A lone phenylalanine, set in a helix among aliphatic side chains, marked the binding site on the target, an HK97 gp10 family phage protein from unclassified Caudoviricetes. Around it, several helices and an exposed strand edge faced a minibinder of 76 residues.

Target sequence: MGIRARGLSSARRRLQGIADRVAGVTEEAINEFADDVVNHMKGVVPVDTGKLRDSIEKKSEGDAVTVGPRGVDYAEFVEYGTSRGPAQPYVRPTIQWARENGPKRIARRIEGAIDT

Starting binder sequence: MSSTIKFVTEKRGKRTYVLFFEETEKDSKVLYLFYIDIDLNVGESPVSVEGKSKEEVIEEAIEKAEKKDLPILKVR

Folding the sequences together gives this model.
Amino acid sequence: MGIRARGLSSARRRLQGIADRVAGVTEEAINEFADDVVNHMKGVVPVDTGKLRDSIEKKSEGDAVTVGPRGVDYAEFVEYGTSRGPAQPYVRPTIQWARENGPKRIARRIEGAIDT
Amino acid sequence: MSSTIKFVTEKRGKRTYVLFFEETEKDSKVLYLFYIDIDLNVGESPVSVEGKSKEEVIEEAIEKAEKKDLPILKVR
């Protein structure tokens, strides 16, 4: 009972520890990738005064990271357009870029953090 | 009222899922999901789930992904 039960418990704890480390490294990699997302969105967004571009930021909230404009009333009108002007999307193209580039970039960061 | 891109991680046993959302005041939509496991395999599933509750959308997206896994990259 004791040694055999302790051995199974120990193996379970080791696997859980590995899974926890992978999760932690993945969260770090995502937070770093979010910086890439900010930079990409700033490169795509239309620039007049620079106010919309400068409002683009990441925000970390526990297990989540968000990227988008902050505190700019007209942000949605730029993305979707109005009756007076055409759409100039910057969020949607960034989403597509993130889908195409995220897994690869995140995987590289995870490899770098674990590969020692 | 503006769209944001949101990334959420969810640890499920041996896998860590990463979900990409487009999120507005009214709706959450999972646009893309991938995972990394304890063997450093990376896989993705083409899931699309929309709903008003982030938690329900996350659960549905993961359930769909676990039925259909396609490895895209091996980290190691």

All structures and outcomes described here were computed, and no affinity was measured. Each mutant carried script-chosen edits to the best binder so far, called the template.

The first mutant combined Glu10→Asn and Ile38→Phe. Glu10 had lain near the like-charged target Asp63, and Ile38, in a loop, against target Ile18 and Ala19. The modelled interface deteriorated severely, and the binder could no longer be placed reliably. The aromatic ring may have crowded the target helix, although either edit could have been responsible.

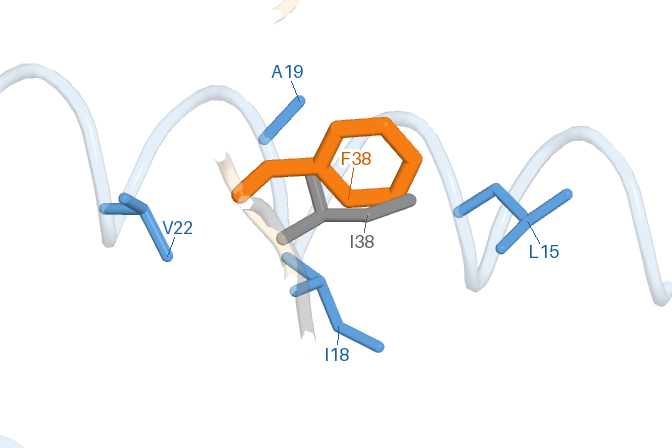
Ile38→Phe near target Leu15, Ile18, Ala19 and Val22, with the old side chain gray, the new one orange and target residues blue. The close-ups each come from a single predicted structure, whose polar contacts are dashed; a bond that most other predictions lack is treated as absent in the text.

Met1→Val came with Thr9→Ala. Met1 had touched target Glu76, while Thr9, in the first strand, had met target Glu27 and Ile30 and formed a backbone hydrogen bond with Asp63. The modelled interaction grew stronger, and this mutant became the template. Both new residues only grazed their former partners; binder Ile5 gained target Val91, and binder Glu22 lost target Ile95. These contacts did not readily explain the gain.

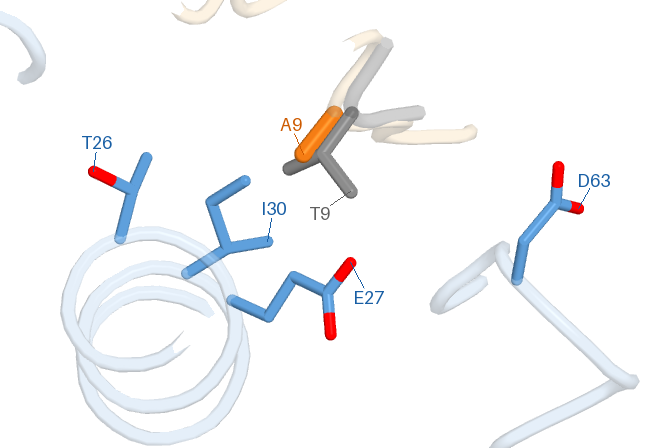
Thr9→Ala beside target Thr26, Glu27, Ile30 and Asp63.

The third mutant carried Val1→Gln, Thr4→Val, Phe7→Met and Tyr32→Phe. On the target, Val1 had brushed Glu76, Thr4 had touched Gly68, Phe7 had sat among Ile30, Phe33 and Val37, and Tyr32 had met Arg99 and Pro103. Together the edits were expected to enhance affinity, and all were kept. Gln1 remained peripheral, Val4 met target Thr66, Met7 reached target Ile30, Phe33 and Ala34, and Phe32 lay against target Ala98 and Arg99. Valine suits a strand, and flexible methionine may have fitted the hydrophobic pocket more easily, but neither effect was isolated.

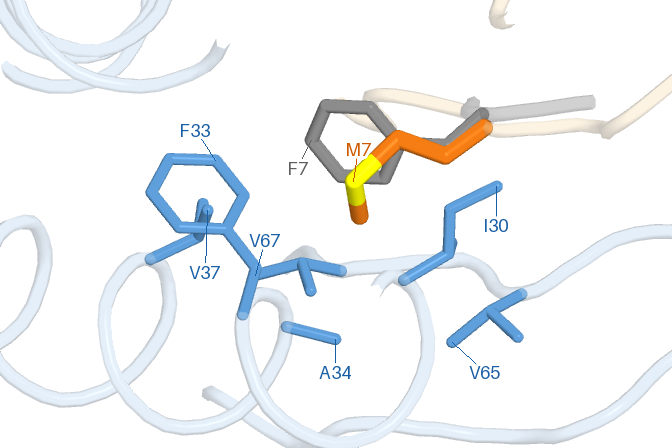
Phe7→Met among target Ile30, Phe33, Ala34 and Val37.

Met7→Asp was paired with Phe34→Trp. Met7 had occupied that pocket while its backbone bonded to target Val65, and Phe34 had rested on target Pro103 and Ile106. The modelled interaction became far weaker, leaving no dependable binding geometry. Burying a carboxylate among nonpolar side chains was a likely cost, to which the larger indole may have added.

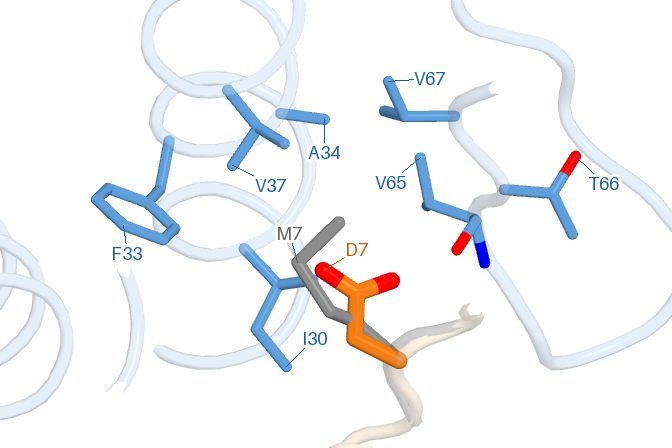
Met7→Asp, laid onto the template's pose, near target Ile30, Phe33, Ala34 and Val65.

Next came Ile5→Met and Phe21→Ile. Ile5 had contacted target Met41, Val91, Thr94 and Ile95, whereas Phe21 had no consistent partner. The modelled interface improved, and both edits entered the template. Met5 retained the backbone bond to target Val67 and now met Val37, Ile95 and Ala98, while Ile21 skimmed target Ile95. Hydrogen bonds also appeared from binder Ser3 to target Tyr80 and from binder Lys6 to target Thr66. The unbranched methionine may have seated the strand better, though Ile21 could have contributed.

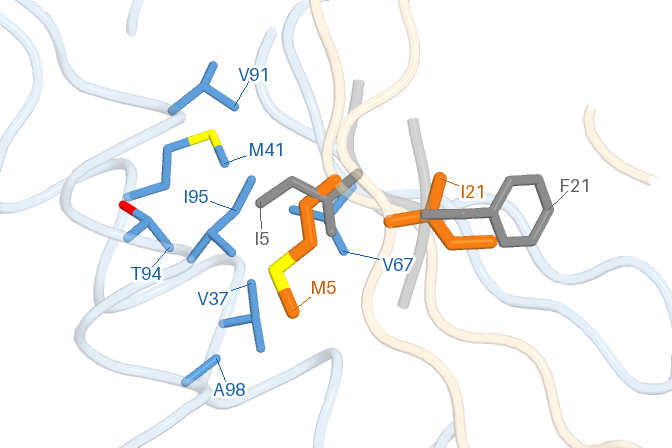
Ile5→Met and Phe21→Ile with target Val37, Met41, Val67, Ile95 and Ala98.

The sixth mutant introduced Ser2→Gln, Met5→Glu, Ala9→Lys and Phe32→Trp. Ser2 had touched target Ala75 and Glu76, Met5 its hydrophobic cluster, Ala9 the backbone of target Asp63, and Phe32 target Arg99 and Pro103. These edits were expected to reduce affinity greatly, and no trustworthy complex emerged. A buried charge at position 5 was a plausible cause, confounded by added bulk elsewhere.

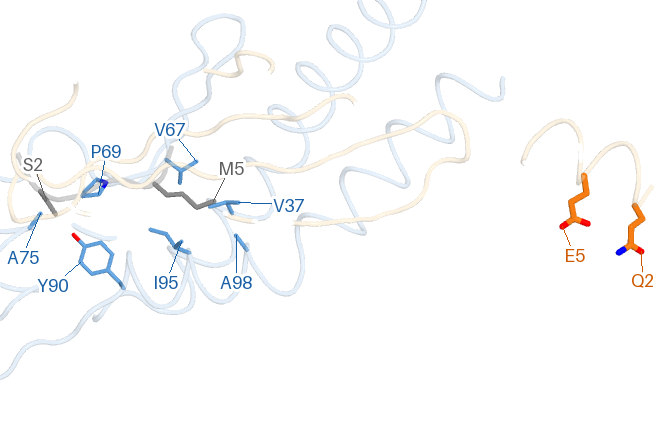
Met5→Glu and Ser2→Gln, laid onto the template's pose, near target Val37, Ala75, Ile95 and Ala98.

Ser3→Asn and Lys14→Glu altered loop residues that had, respectively, hydrogen-bonded to target Tyr80 and grazed target Ala19. The modelled interaction was essentially unchanged, so the template stood. Asn3 preserved the bond and lay against target Glu79, Tyr80 and Val91, while Glu14 stayed marginal. Loss of the bond between binder Lys6 and target Thr66 may have offset any benefit.

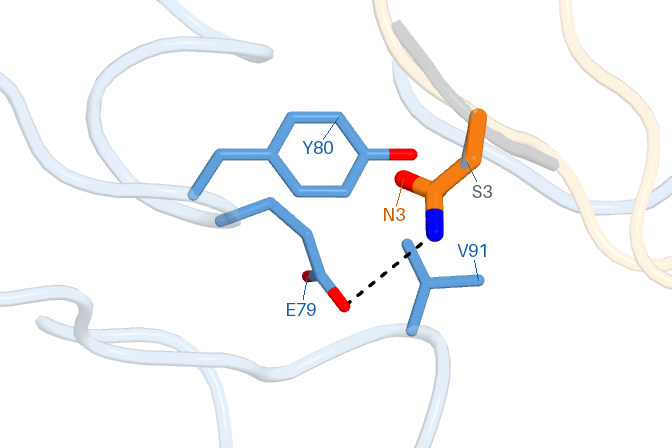
Ser3→Asn beside target Glu79, Tyr80 and Val91.

Ser3→Asn recurred with Glu44→Gln, at a residue that had only brushed target Pro103. Predicted affinity again held level, and neither edit was kept. Asn3 touched target Glu79 and Tyr80 without the hydrogen bond, and Gln44 remained peripheral, suggesting that this bond mattered little.

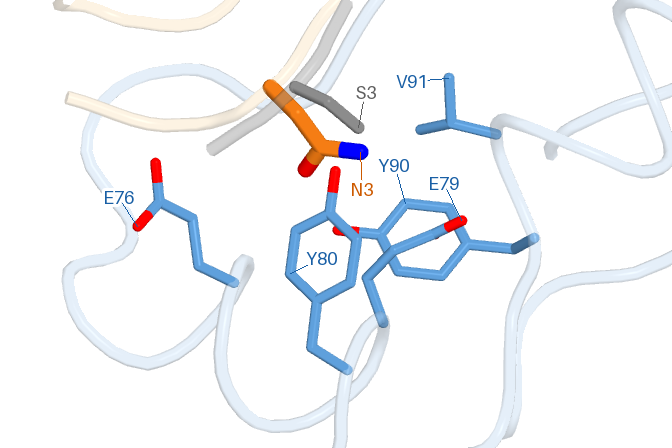
Ser3→Asn with target Glu76, Glu79, Tyr80 and Tyr90.

In the ninth mutant, Leu31→Val and Ile38→Pro replaced residues resting on target Ile95 and on target Ile18 and Ala19, respectively. The modelled interface neither improved nor deteriorated, and the template remained. Both replacements kept those partners, so compact nonpolar side chains appeared sufficient there.

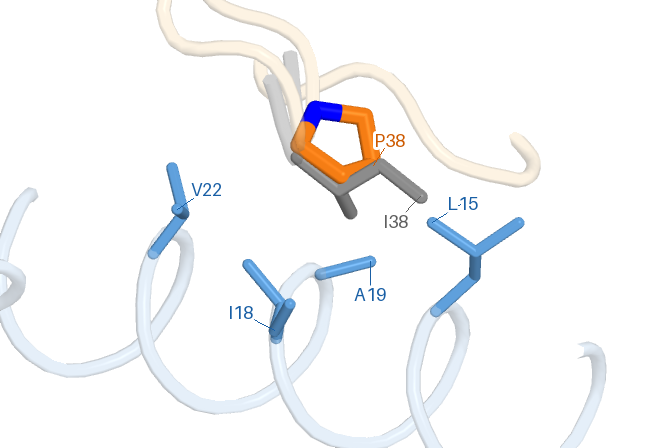
Ile38→Pro near target Leu15, Ile18, Ala19 and Val22.

Glu22→Gln accompanied Phe32→Ala. In the template, Glu22 of the second strand had formed a salt bridge with target Arg92 and touched Ile95, and Phe32 had spanned target Arg99 and Pro103. Expected affinity hardly moved, and the edits were dropped. Gln22 hydrogen-bonded to target Glu79 and Tyr80, perhaps compensating for the lost bridge, while Ala32 still reached target Arg99.

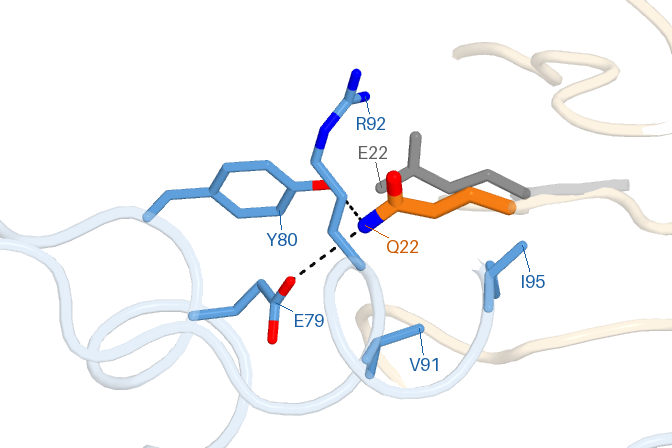
Glu22→Gln among target Glu79, Tyr80, Arg92 and Ile95.

Ser3→Leu and Thr16→His replaced the hydrogen-bond partner of target Tyr80 and a second-strand residue lying against target Ala23 and Thr26. The modelled interaction weakened. Leu3 contacted target Glu79, Tyr80 and Val91, and His16 shifted to target Val22 and Ala23. Since the Tyr80 bond had been dispensable before, a poor fit of either larger side chain seemed the likelier explanation.

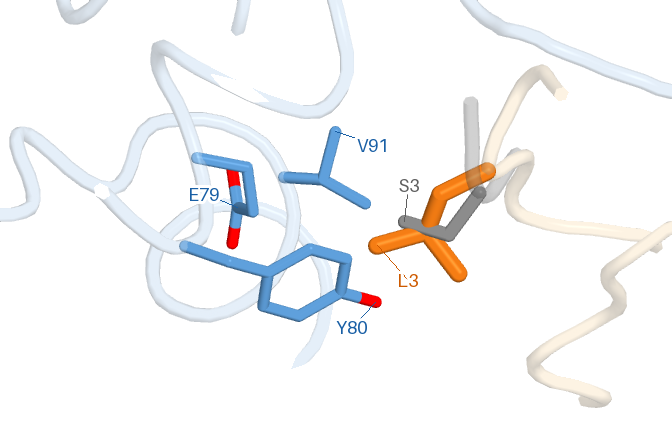
Ser3→Leu beside target Glu79, Tyr80 and Val91.

The twelfth mutant combined Val4→Tyr, Met7→Trp, Thr16→Ile and Phe32→Trp. On the target, Val4 had touched Thr66 and Gly68, Met7 the Phe33 pocket, Thr16 Ala23 and Thr26, and Phe32 Arg99 and Pro103. A large deterioration of the modelled interface followed, with no credible placement of the binder. The added bulk, perhaps especially at position 7, may have held the paired strands apart.

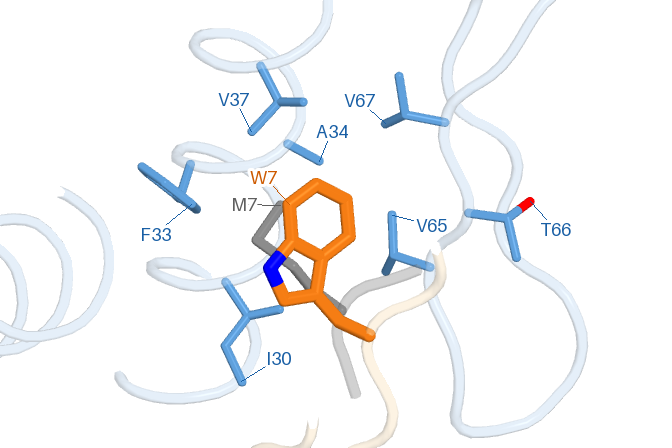
Met7→Trp among target Ile30, Phe33, Val37 and Val65.

Leu31→Val, Phe32→Thr, Leu40→Gly and Arg76→Glu were then made together. Leu31 had met target Ile95, Phe32 target Arg99 and Pro103, and Leu40 target Glu111 and Ile114; Arg76 had formed salt bridges with target Glu111 and Asp115. The modelled interaction stayed about as strong, and the template was retained. Val31 and Glu76 made backbone hydrogen bonds to target Arg99 and Arg108, respectively, while Thr32 and Gly40 scarcely reached the target. Binder Phe20 gained target Gly102, Pro103 and Ile106, possibly making up the difference.

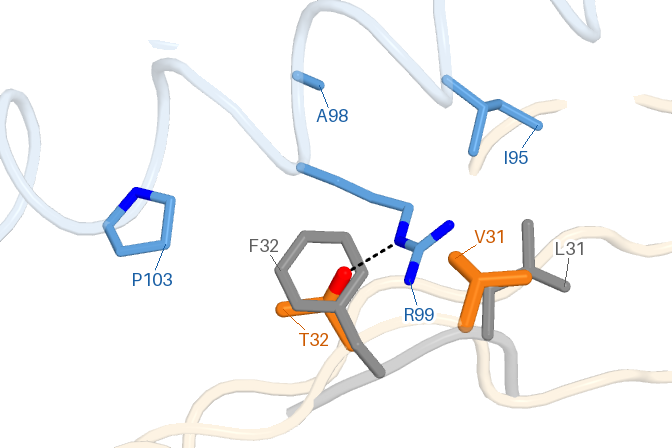
Leu31→Val and Phe32→Thr near target Ile95, Ala98, Arg99 and Pro103.

Glu10→Gly and Ile38→Leu changed the acid near target Asp63 and the loop residue on target Ile18 and Ala19. The pair was expected to reduce affinity. Gly10 had no persistent contact, Leu38 kept the same partners, and binder Lys11 lost its packing against target Asp20. Glycine may have loosened the first strand enough to outweigh any relief of repulsion, although leucine's different shape could also have mattered.

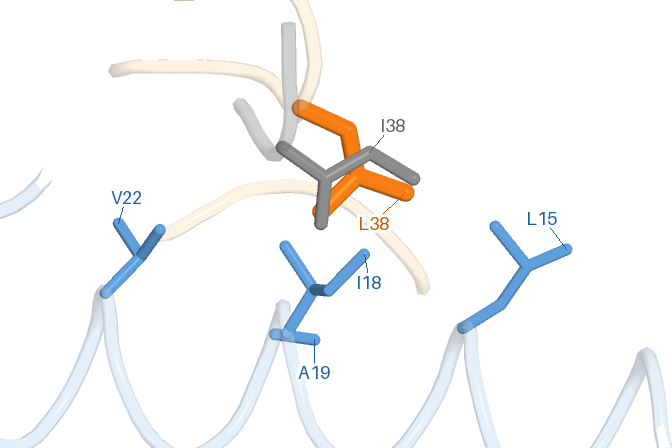
Ile38→Leu near target Leu15, Ile18, Ala19 and Val22.

Val8→Leu was joined by Phe32→Leu. Val8 had skimmed target Ile30, Asp63 and Ala64, and Phe32 had covered target Arg99 and Pro103. No appreciable change in affinity was predicted, and neither edit was adopted. Leu8 settled against target Ala64 and Leu32 kept the ring's partners, suggesting that position 32 did not need aromaticity.

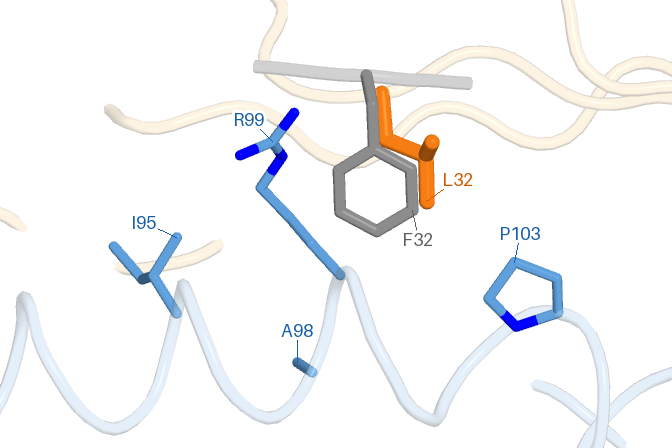
Phe32→Leu beside target Ala98, Arg99 and Pro103.

Glu22→Lys and Arg76→Asn replaced the salt-bridge partners of target Arg92 and of target Glu111 and Asp115, respectively. The modelled interface deteriorated. Lys22 found no stable partner, and Asn76 only brushed target Lys104. Because each bridge had been lost in other mutants without penalty, placing a positive charge near target Arg92 was the more plausible cause.

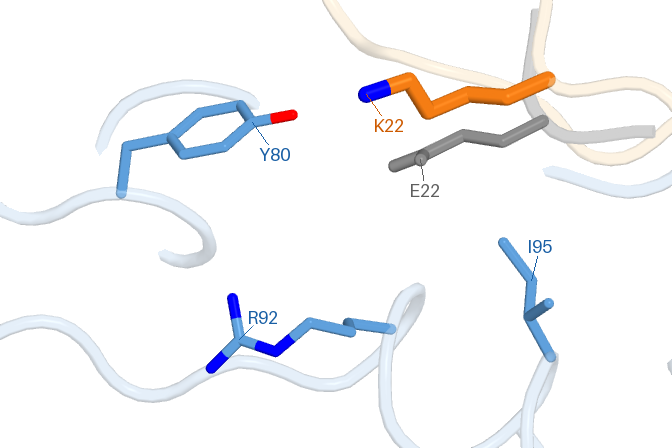
Glu22→Lys near target Tyr80, Arg92 and Ile95.

The best design overall was the fifth mutant, whose confidently modelled interface was greatly improved over the start. It differed from the starting binder by Met1→Gln, Thr4→Val, Ile5→Met, Phe7→Met, Thr9→Ala, Phe21→Ile and Tyr32→Phe.

Final binder sequence: QSSVMKMVAEKRGKRTYVLFIEETEKDSKVLFLFYIDIDLNVGESPVSVEGKSKEEVIEEAIEKAEKKDLPILKVR

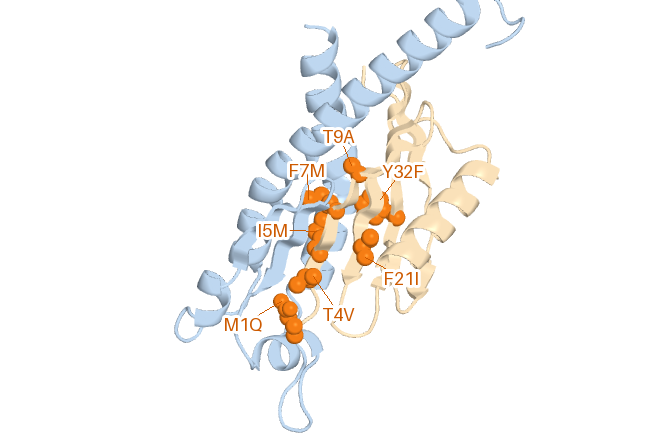
The whole final complex, with the target pale blue, the binder pale orange and side chains that differ from the start as orange spheres.

The predictions favored a binder whose first strand extended the target's sheet, with positions 5, 7 and 9 bonded to the backbone of target Val67, Val65 and Asp63. The preferred combinations placed flexible hydrophobic methionines at 5 and 7, facing the surface around target Phe33, Val37 and Ile95, with valine at 4 and a small alanine at 9. Nonpolar binder residues 18, 20, 31, 34, 36 and 38 covered the neighbouring helices. Binder position 22 accepted glutamate or glutamine, position 3 a small polar residue, and position 32 side chains from alanine to phenylalanine.

The predictions disfavored mutants with acids at binder positions 5 or 7, tryptophan at 7, 32 or 34, lysine at 22, larger residues at 16, or a replacement for Glu10. Each of these edits came with others, so the warnings remained inferences, but they pointed toward keeping the hydrophobic core of the interface uncharged and uncrowded.